Scientist: The target is a MaoC family dehydratase from Sphingobium: MPVPIASPENDEMGVMQIDGIAFGTLEKHEGRTFGPSAWRDITQARVDLFADATDDHQWIHVDTRRAGQELGGTIAHGFLTLSLLPTMMEDLLRVEGVGHILNYGLNRVRFIQPVRTGQRVRSRLRILGVESRGAGRMVCCEMTVEVEGESRPACVAETVMLYLPAVPA

The starting design is a 79-residue minibinder: MEKQTFIFKSKKAIIHAVAIRNEETGKWTLAWAKYDLKGKPKQRSSLPVKNPKNLAKEALKILKDLYEDLGDLKLIEEE

Predicted complex (target, then binder):
């Protein structure tokens, strides 16, 4: 289908809840891909805030005049793109019956291509594996960050999350 | 590109699905969008198809396995 997909970013999706999957059935969803998420704008303002938060003011990210002349525009920090994953996951995977989700880390991350300011990103999540860990489940996911109009992803990351079941009150 | 599309419906949801064959590997994937009866999108997902001999039957089996609470899910259109 050559027609561009219409963007729903304006709805915020904030009043829409995605359907969840039950904690007890997590294993049956191995291999399943969720998404894509809603598009998110990578604005210069967002990049500037990330630069301030991380003390990373390299000219390629924040000097719009120089980057405009030498690169055709500024680019986002690779770690900004990675840092969007937790909130993108909320658009992709909701697990019911969970008390806490602990960020166990990342197995691997690859930054495939830069994201230029003015572009939009979204992600997809594929469940790679689910392992029992006590009462919990260790869930490994491959998250792929897509760039609007591009065939190559910006980022591919393997997230590892520990899902702990809700405790009776 | 080899594909087949389906619409499934129950009293709780409408699911638009497509089964697509990867030309390089010959493997099939089922991709779908689930909507509530008001047409509001609730989930987009995909899964590899293990048995592509009857795609409509296999798609229904997959969706019934994954969505236990949808009730009587029926194929209403295929192309």
């Amino acid at each position: 289908m050559p027609v561009p997909i219409a963007s729903p970013e304006n709805d915020e999706m904030g009043v829409m809840q995605i359907d969840g999957i039950a904690f007890g059935t997590l294993e049956k969803h191995e291999g399943r891909t969720f998404g894509p998420s809603a598009w998110r704008d990578i604005t210069q303002a967002r990049v500037d805030l990330f630069a301030d938060a991380t003390d990373d003011h390299q000219w390629i990210h924040v000097d719009t005049r120089r980057a405009g002349q030498e690169l055709g525009g500024t680019i986002a920090h690779g770690f900004l793109t990675l840092s969007l994953l937790p909130t993108m996951m909320e658009d992709l995977l909701r697990v019911e019956g969970v008390g806490h989700i602990l960020n166990y880390g990342l197995n691997r991350v690859r930054f495939i291509q830069p994201v230029r300011t003015g572009q939009r990103v979204r992600s997809r999540l594929r469940i790679l594996g689910v392992e029992s860990r006590g009462a919990g489940r260790m869930v490994c996911c491959e998250m792929t960050v897509e760039v609007e109009g591009e065939s190559r992803p910006a980022c591919v990351a393997e997230t590892v999350m520990l899902y702990l079941p809700a405790v009776p009150a | 590109m080899e594909k087949q599309t389906f619409i499934f419906k129950s009293k709780k949801a409408i699911i638009h699905a497509v089964a697509i064959r990867n030309e390089e590997t010959g493997k099939w994937t089922l991709a779908w969008a689930k909507y509530d009866l008001k047409g509001k999108p609730k989930q987009r997902s995909s899964l590899p198809v293990k048995n592509p001999k009857n795609l409509a039957k296999e798609a229904l089996k997959i969706l019934k396995d994954l969505y236990e609470d949808l009730g009587d899910l029926k194929l209403i259109e295929e192309e």

Where do they meet?

Colleague: The binder's fourth strand, Lys42 to Leu47, runs along the target's Gly31 to Gly35 and reaches its loop residue Asp19. The binder's Gln43, Ser45, Leu66 and Tyr67 gather around target Arg32, while its Asp65 and Glu68 meet target Lys28. Every structure and binding effect here is a computed prediction, not a measurement.

Scientist: Each round is compared with the reference, the best design so far. What does the replacement A31K do?

Colleague: Computed binding goes up, so this becomes the reference. Ala31, on the third strand, has no steady contact, whereas lysine forms a salt bridge with target Asp11. Binder Lys3 and His16 also settle against the same acidic loop, so complementing its charge probably helps.

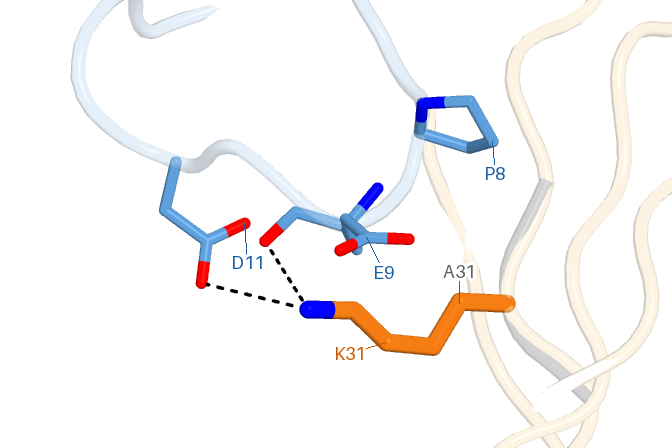
A31K near target Pro8, Glu9 and Asp11, with the old binder laid onto the new pose, the old side chain gray, the new orange and the target blue. Here and below, any dashes link polar atoms that lie close in one sampled model; the text follows the consensus of the predictions, so the two can differ.

Scientist: And K42M with E68D?

Colleague: The modelled interaction is essentially unchanged, and the reference stays. Methionine keeps Lys42's backbone hydrogen bonds to target Ile18 and Asp19, though it no longer rests against Asp19. In the binder's loop, Asp68 pairs with target Lys28 just as glutamate does.

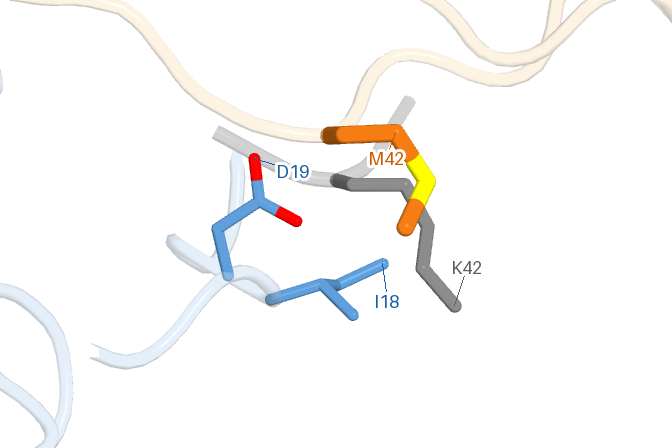
K42M beside target Ile18 and Asp19.

Scientist: What about L47F with E79Q?

Colleague: Computed binding goes up, and both are carried forward. Like leucine, Phe47 lies against target Gly31 and Arg32, and a flat ring may cover that surface better. Position 79 has no steady contact either way, but neither replacement is tested alone. The gain comes despite Lys31 losing its salt bridge.

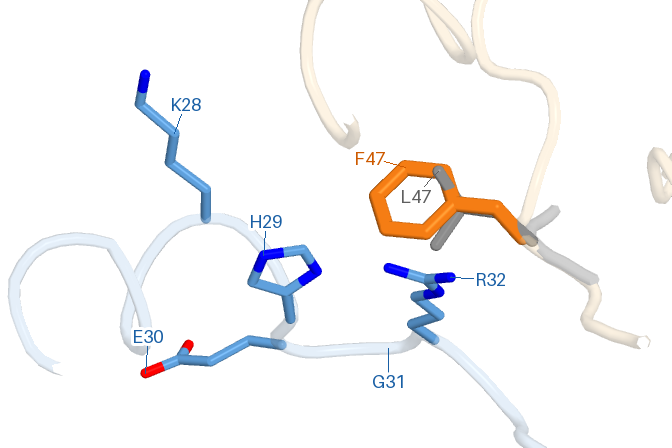
L47F beside target Lys28 through Arg32.

Scientist: How do S45E and L66F fare?

Colleague: The modelled interaction gets much weaker, and no reliable pose emerges. In the reference, Ser45 hydrogen-bonds to target Arg32 and the Thr33 backbone, while Leu66, on the helix, nestles against target His29 and Arg32. Larger side chains may crowd this area, but that is only an inference.

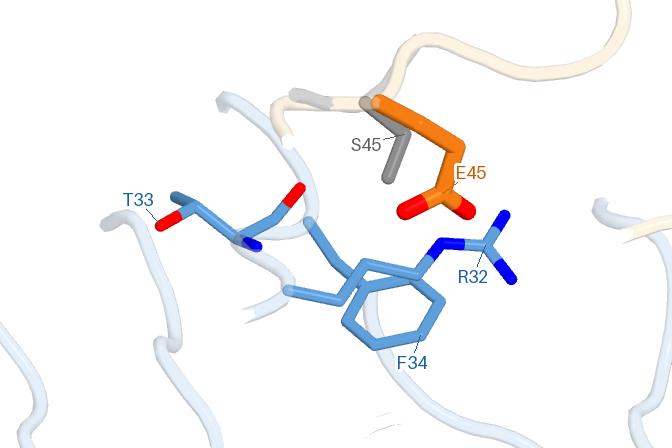
S45E near target Arg32, Thr33 and Phe34, with the variant laid onto the earlier design's pose.

Scientist: Suppose the pair is A17I and L66W?

Colleague: Computed binding drops sharply. Position 17, on the second strand, only grazes target Pro8 with either residue. Trp66 keeps leucine's partners and adds packing and hydrogen bonding, including to the target's Lys28 backbone. These richer contacts don't explain the loss.

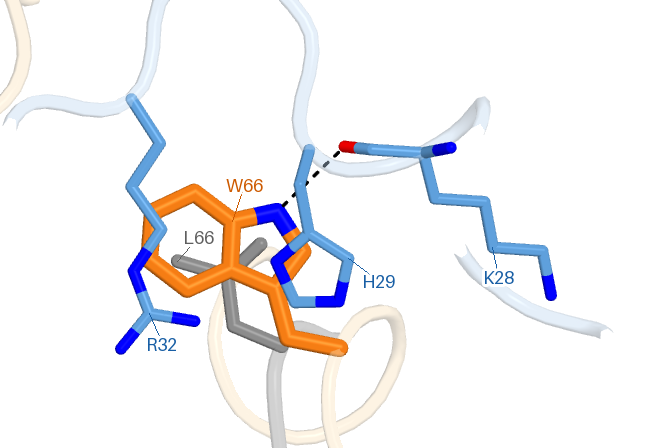
L66W beside target Lys28, His29 and Arg32.

Scientist: What does A17E do alone?

Colleague: The modelled interaction gets far weaker. Glutamate, like alanine, just brushes target Pro8, so the contacts offer no explanation. With isoleucine also appearing in a large loss, I suspect position 17 needs to be small.

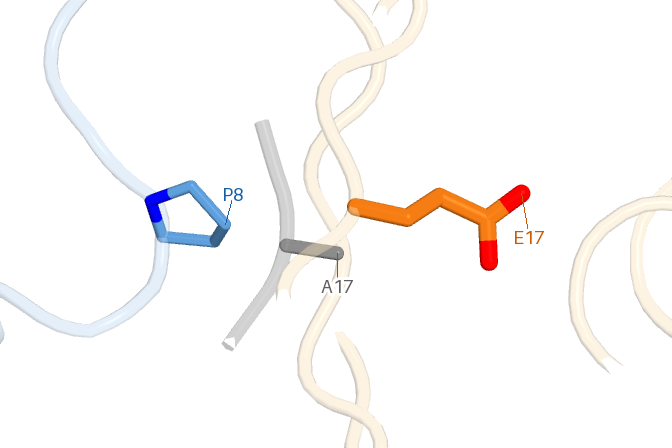
A17E near target Pro8.

Scientist: And L37Y together with F47H?

Colleague: Computed binding goes down a long way. Loop residue Leu37 skims target Val3, and tyrosine finds no steady partner. His47 still lies against target Arg32 but loses Gly31, and binder Arg44 loses its salt bridge to Asp11. A smaller, more polar ring may cover the strand poorly, though Tyr37 could also be responsible.

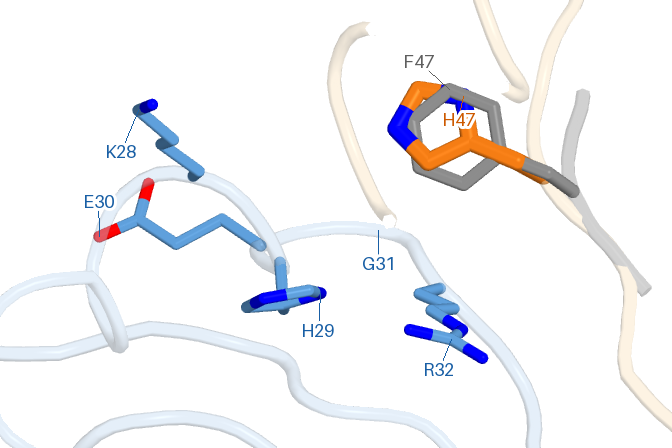
F47H beside target Lys28 through Arg32.

Scientist: What happens with Y67F?

Colleague: The modelled interaction gets weaker. Tyr67, in the loop after the helix, hydrogen-bonds to target Arg32, whereas phenylalanine hardly reaches it. Only the hydroxyl is removed, so that bond probably matters. Salt bridges gained elsewhere don't compensate.

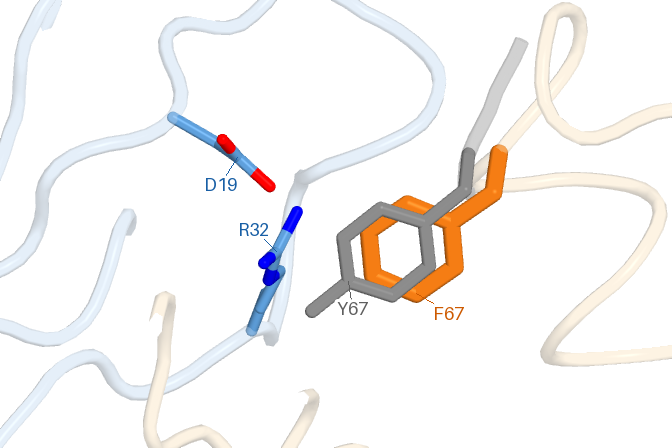
Y67F near target Asp19 and Arg32.

Scientist: How about K42L with E68Q?

Colleague: Computed binding holds about level, so the reference stands. Position 42's backbone hydrogen bond shifts from target Asp19 to Ile18. Glu68 only brushes target Ala22 and Thr25 in this reference, and glutamine still brushes Thr25, so there is apparently little to lose.

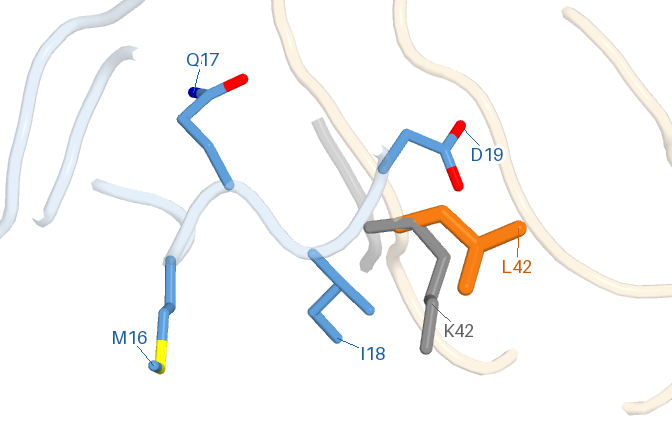
K42L beside target Met16, Gln17, Ile18 and Asp19.

Scientist: And H16E with K42R?

Colleague: The modelled interaction stays much the same, and neither is kept. On the second strand, Glu16 retains histidine's hydrogen bond to the target's Ala6 backbone but stops packing against Ile5 and Ala6. Arg42 adds a salt bridge to target Asp19 and a hydrogen bond to Gln17. A loss and a gain may be cancelling.

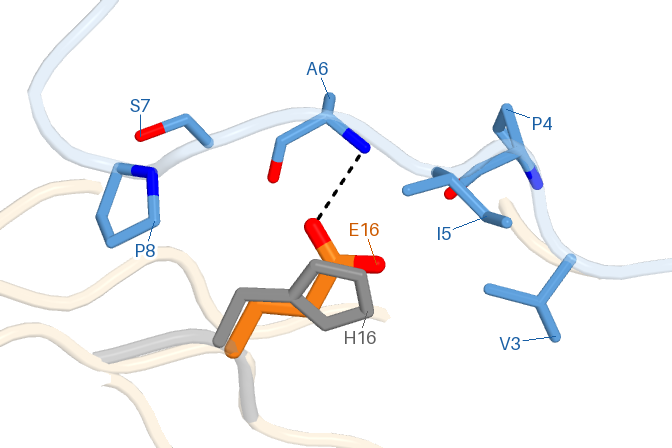
H16E beside target Val3 through Pro8.

Scientist: What comes of K40N and Q43E?

Colleague: Computed binding goes down. Loop position 40 has no steady contact before or after. Gln43 links target Arg32 and the Asp19 backbone through hydrogen bonds, while glutamate has just a salt bridge to Arg32. Unlike an amide, a carboxylate cannot donate a hydrogen bond, which may be the cost.

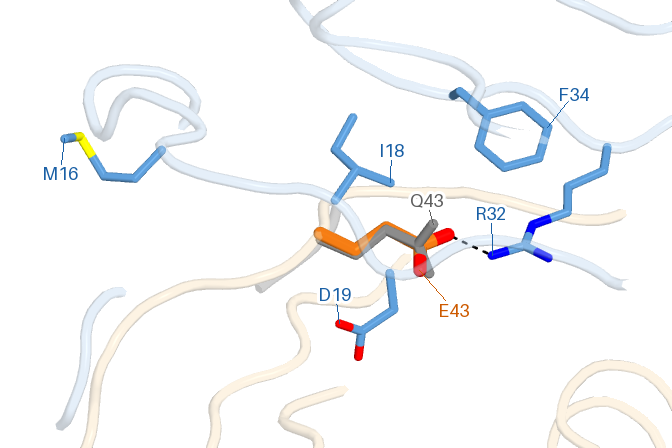
Q43E among target Met16, Ile18, Asp19, Arg32 and Phe34.

Scientist: What about R44K with L66I?

Colleague: The modelled interaction gets weaker. Lysine keeps Arg44's hydrogen bonds to the backbones of target Asn10 and Gly35 and finds new partners, but gives up the Asp11 salt bridge and Pro36 packing. Ile66 touches the same residues as leucine, though its branching suits a helix less well. Either could account for the decline.

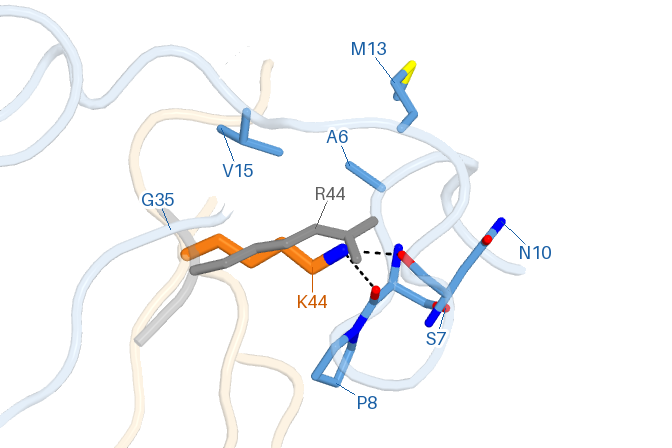
R44K near target Ser7, Asn10, Val15 and Gly35.

Scientist: And Y35W with R44L?

Colleague: Computed binding falls. On the third strand, Trp35 packs against target Ala6, which tyrosine only grazes. Leu44 retains just the backbone bond to target Gly35. Losing arginine's polar contacts with Asn10 and Asp11 may outweigh the added packing.

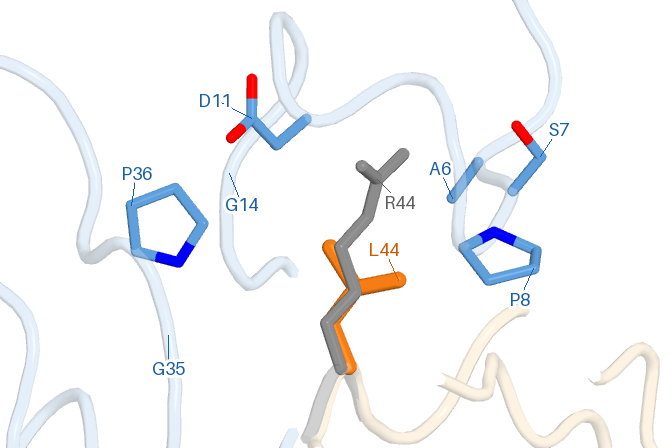
R44L near target Asp11, Gly35 and Pro36.

Scientist: How does K34E with R44Q compare?

Colleague: The modelled interaction barely changes, and the reference remains. On the third strand, Glu34 swaps a salt bridge with target Asp19 for a nearby like charge. Gln44 loses the Asp11 salt bridge but packs against target Asp11 and Met13. New packing by binder Tyr35 and Pro41 on Met13 may compensate, so neither salt bridge looks indispensable.

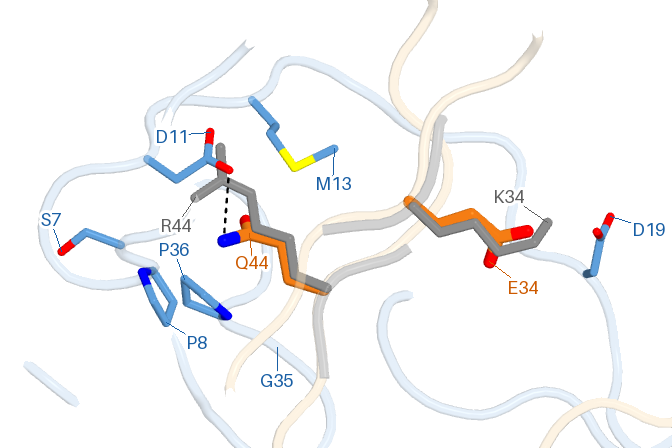
R44Q and K34E near target Asp11, Met13, Asp19 and Gly35.

Scientist: What do K40L and L66T give?

Colleague: Computed binding goes down steeply. Position 40 again has no steady partner. Thr66 keeps contact with target Arg32 but loses His29, suggesting that a small polar residue fills leucine's place poorly, although Leu40 could contribute.

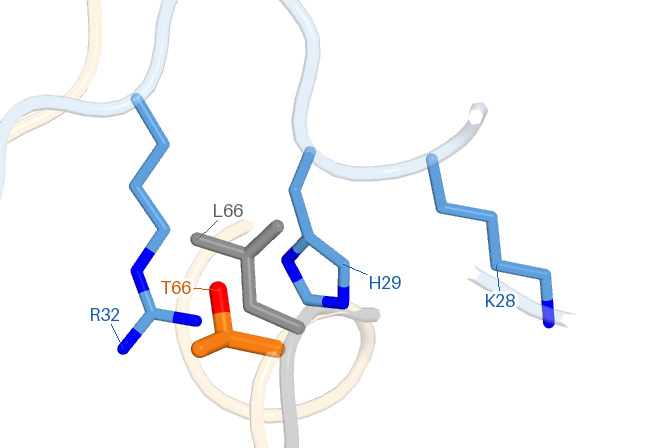
L66T beside target Lys28, His29 and Arg32.

Scientist: And K42R with E68D?

Colleague: The modelled interaction gets stronger, making this the reference. Arg42 trades lysine's backbone bond with target Asp19 for packing and a salt bridge there. Asp68 pairs with target Lys28, where glutamate only skims Ala22 and Thr25, and Lys31 regains Asp11. Each replacement appears earlier in a neutral pair, so neither earns the credit alone.

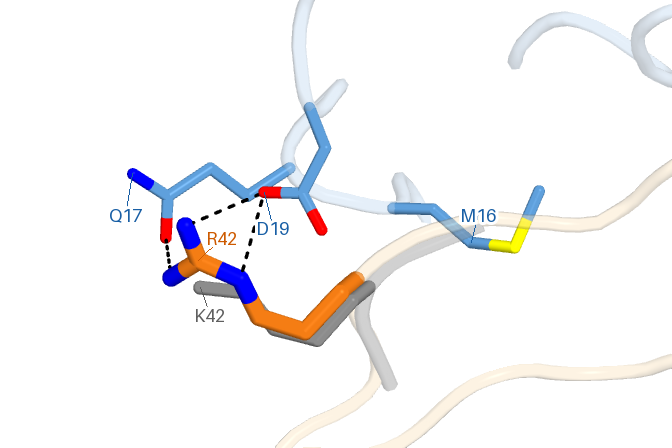
K42R beside target Met16, Gln17 and Asp19.

Scientist: Which design is best overall?

Colleague: That one, carrying A31K, K42R, L47F, E68D and E79Q. Its computed binding is far above the start's, and its interface is confidently predicted: MEKQTFIFKSKKAIIHAVAIRNEETGKWTLKWAKYDLKGKPRQRSSFPVKNPKNLAKEALKILKDLYDDLGDLKLIEEQ

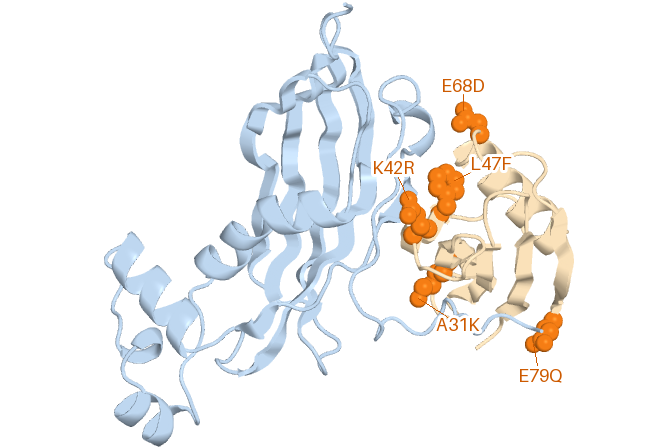
The final complex, with the target pale blue, the binder pale orange and side chains that differ from the start as orange spheres.

Scientist: So what does this target want from a binder?

Colleague: The predictions favor a strand whose backbone pairs with target Thr33 and Gly35 through binder positions 46 and 44. Around target Arg32, they favor hydrogen bonds from Gln43, Ser45 and especially Tyr67, with hydrophobic cover from Phe47 and Leu66. Farther out, they favor complementary charges: Lys31 and Arg44 for target Asp11, Arg42 and Lys34 for Asp19, and Asp68 for Lys28, though several of these can be exchanged in neutral pairs.

They argue against glutamate at binder position 17 and against removing Tyr67's hydroxyl. Every variant replacing Leu66 also loses computed binding, as do those with Ile17, Glu43, Glu45, His47, Lys44 or Leu44, but those warnings are less certain because each comes with a second replacement.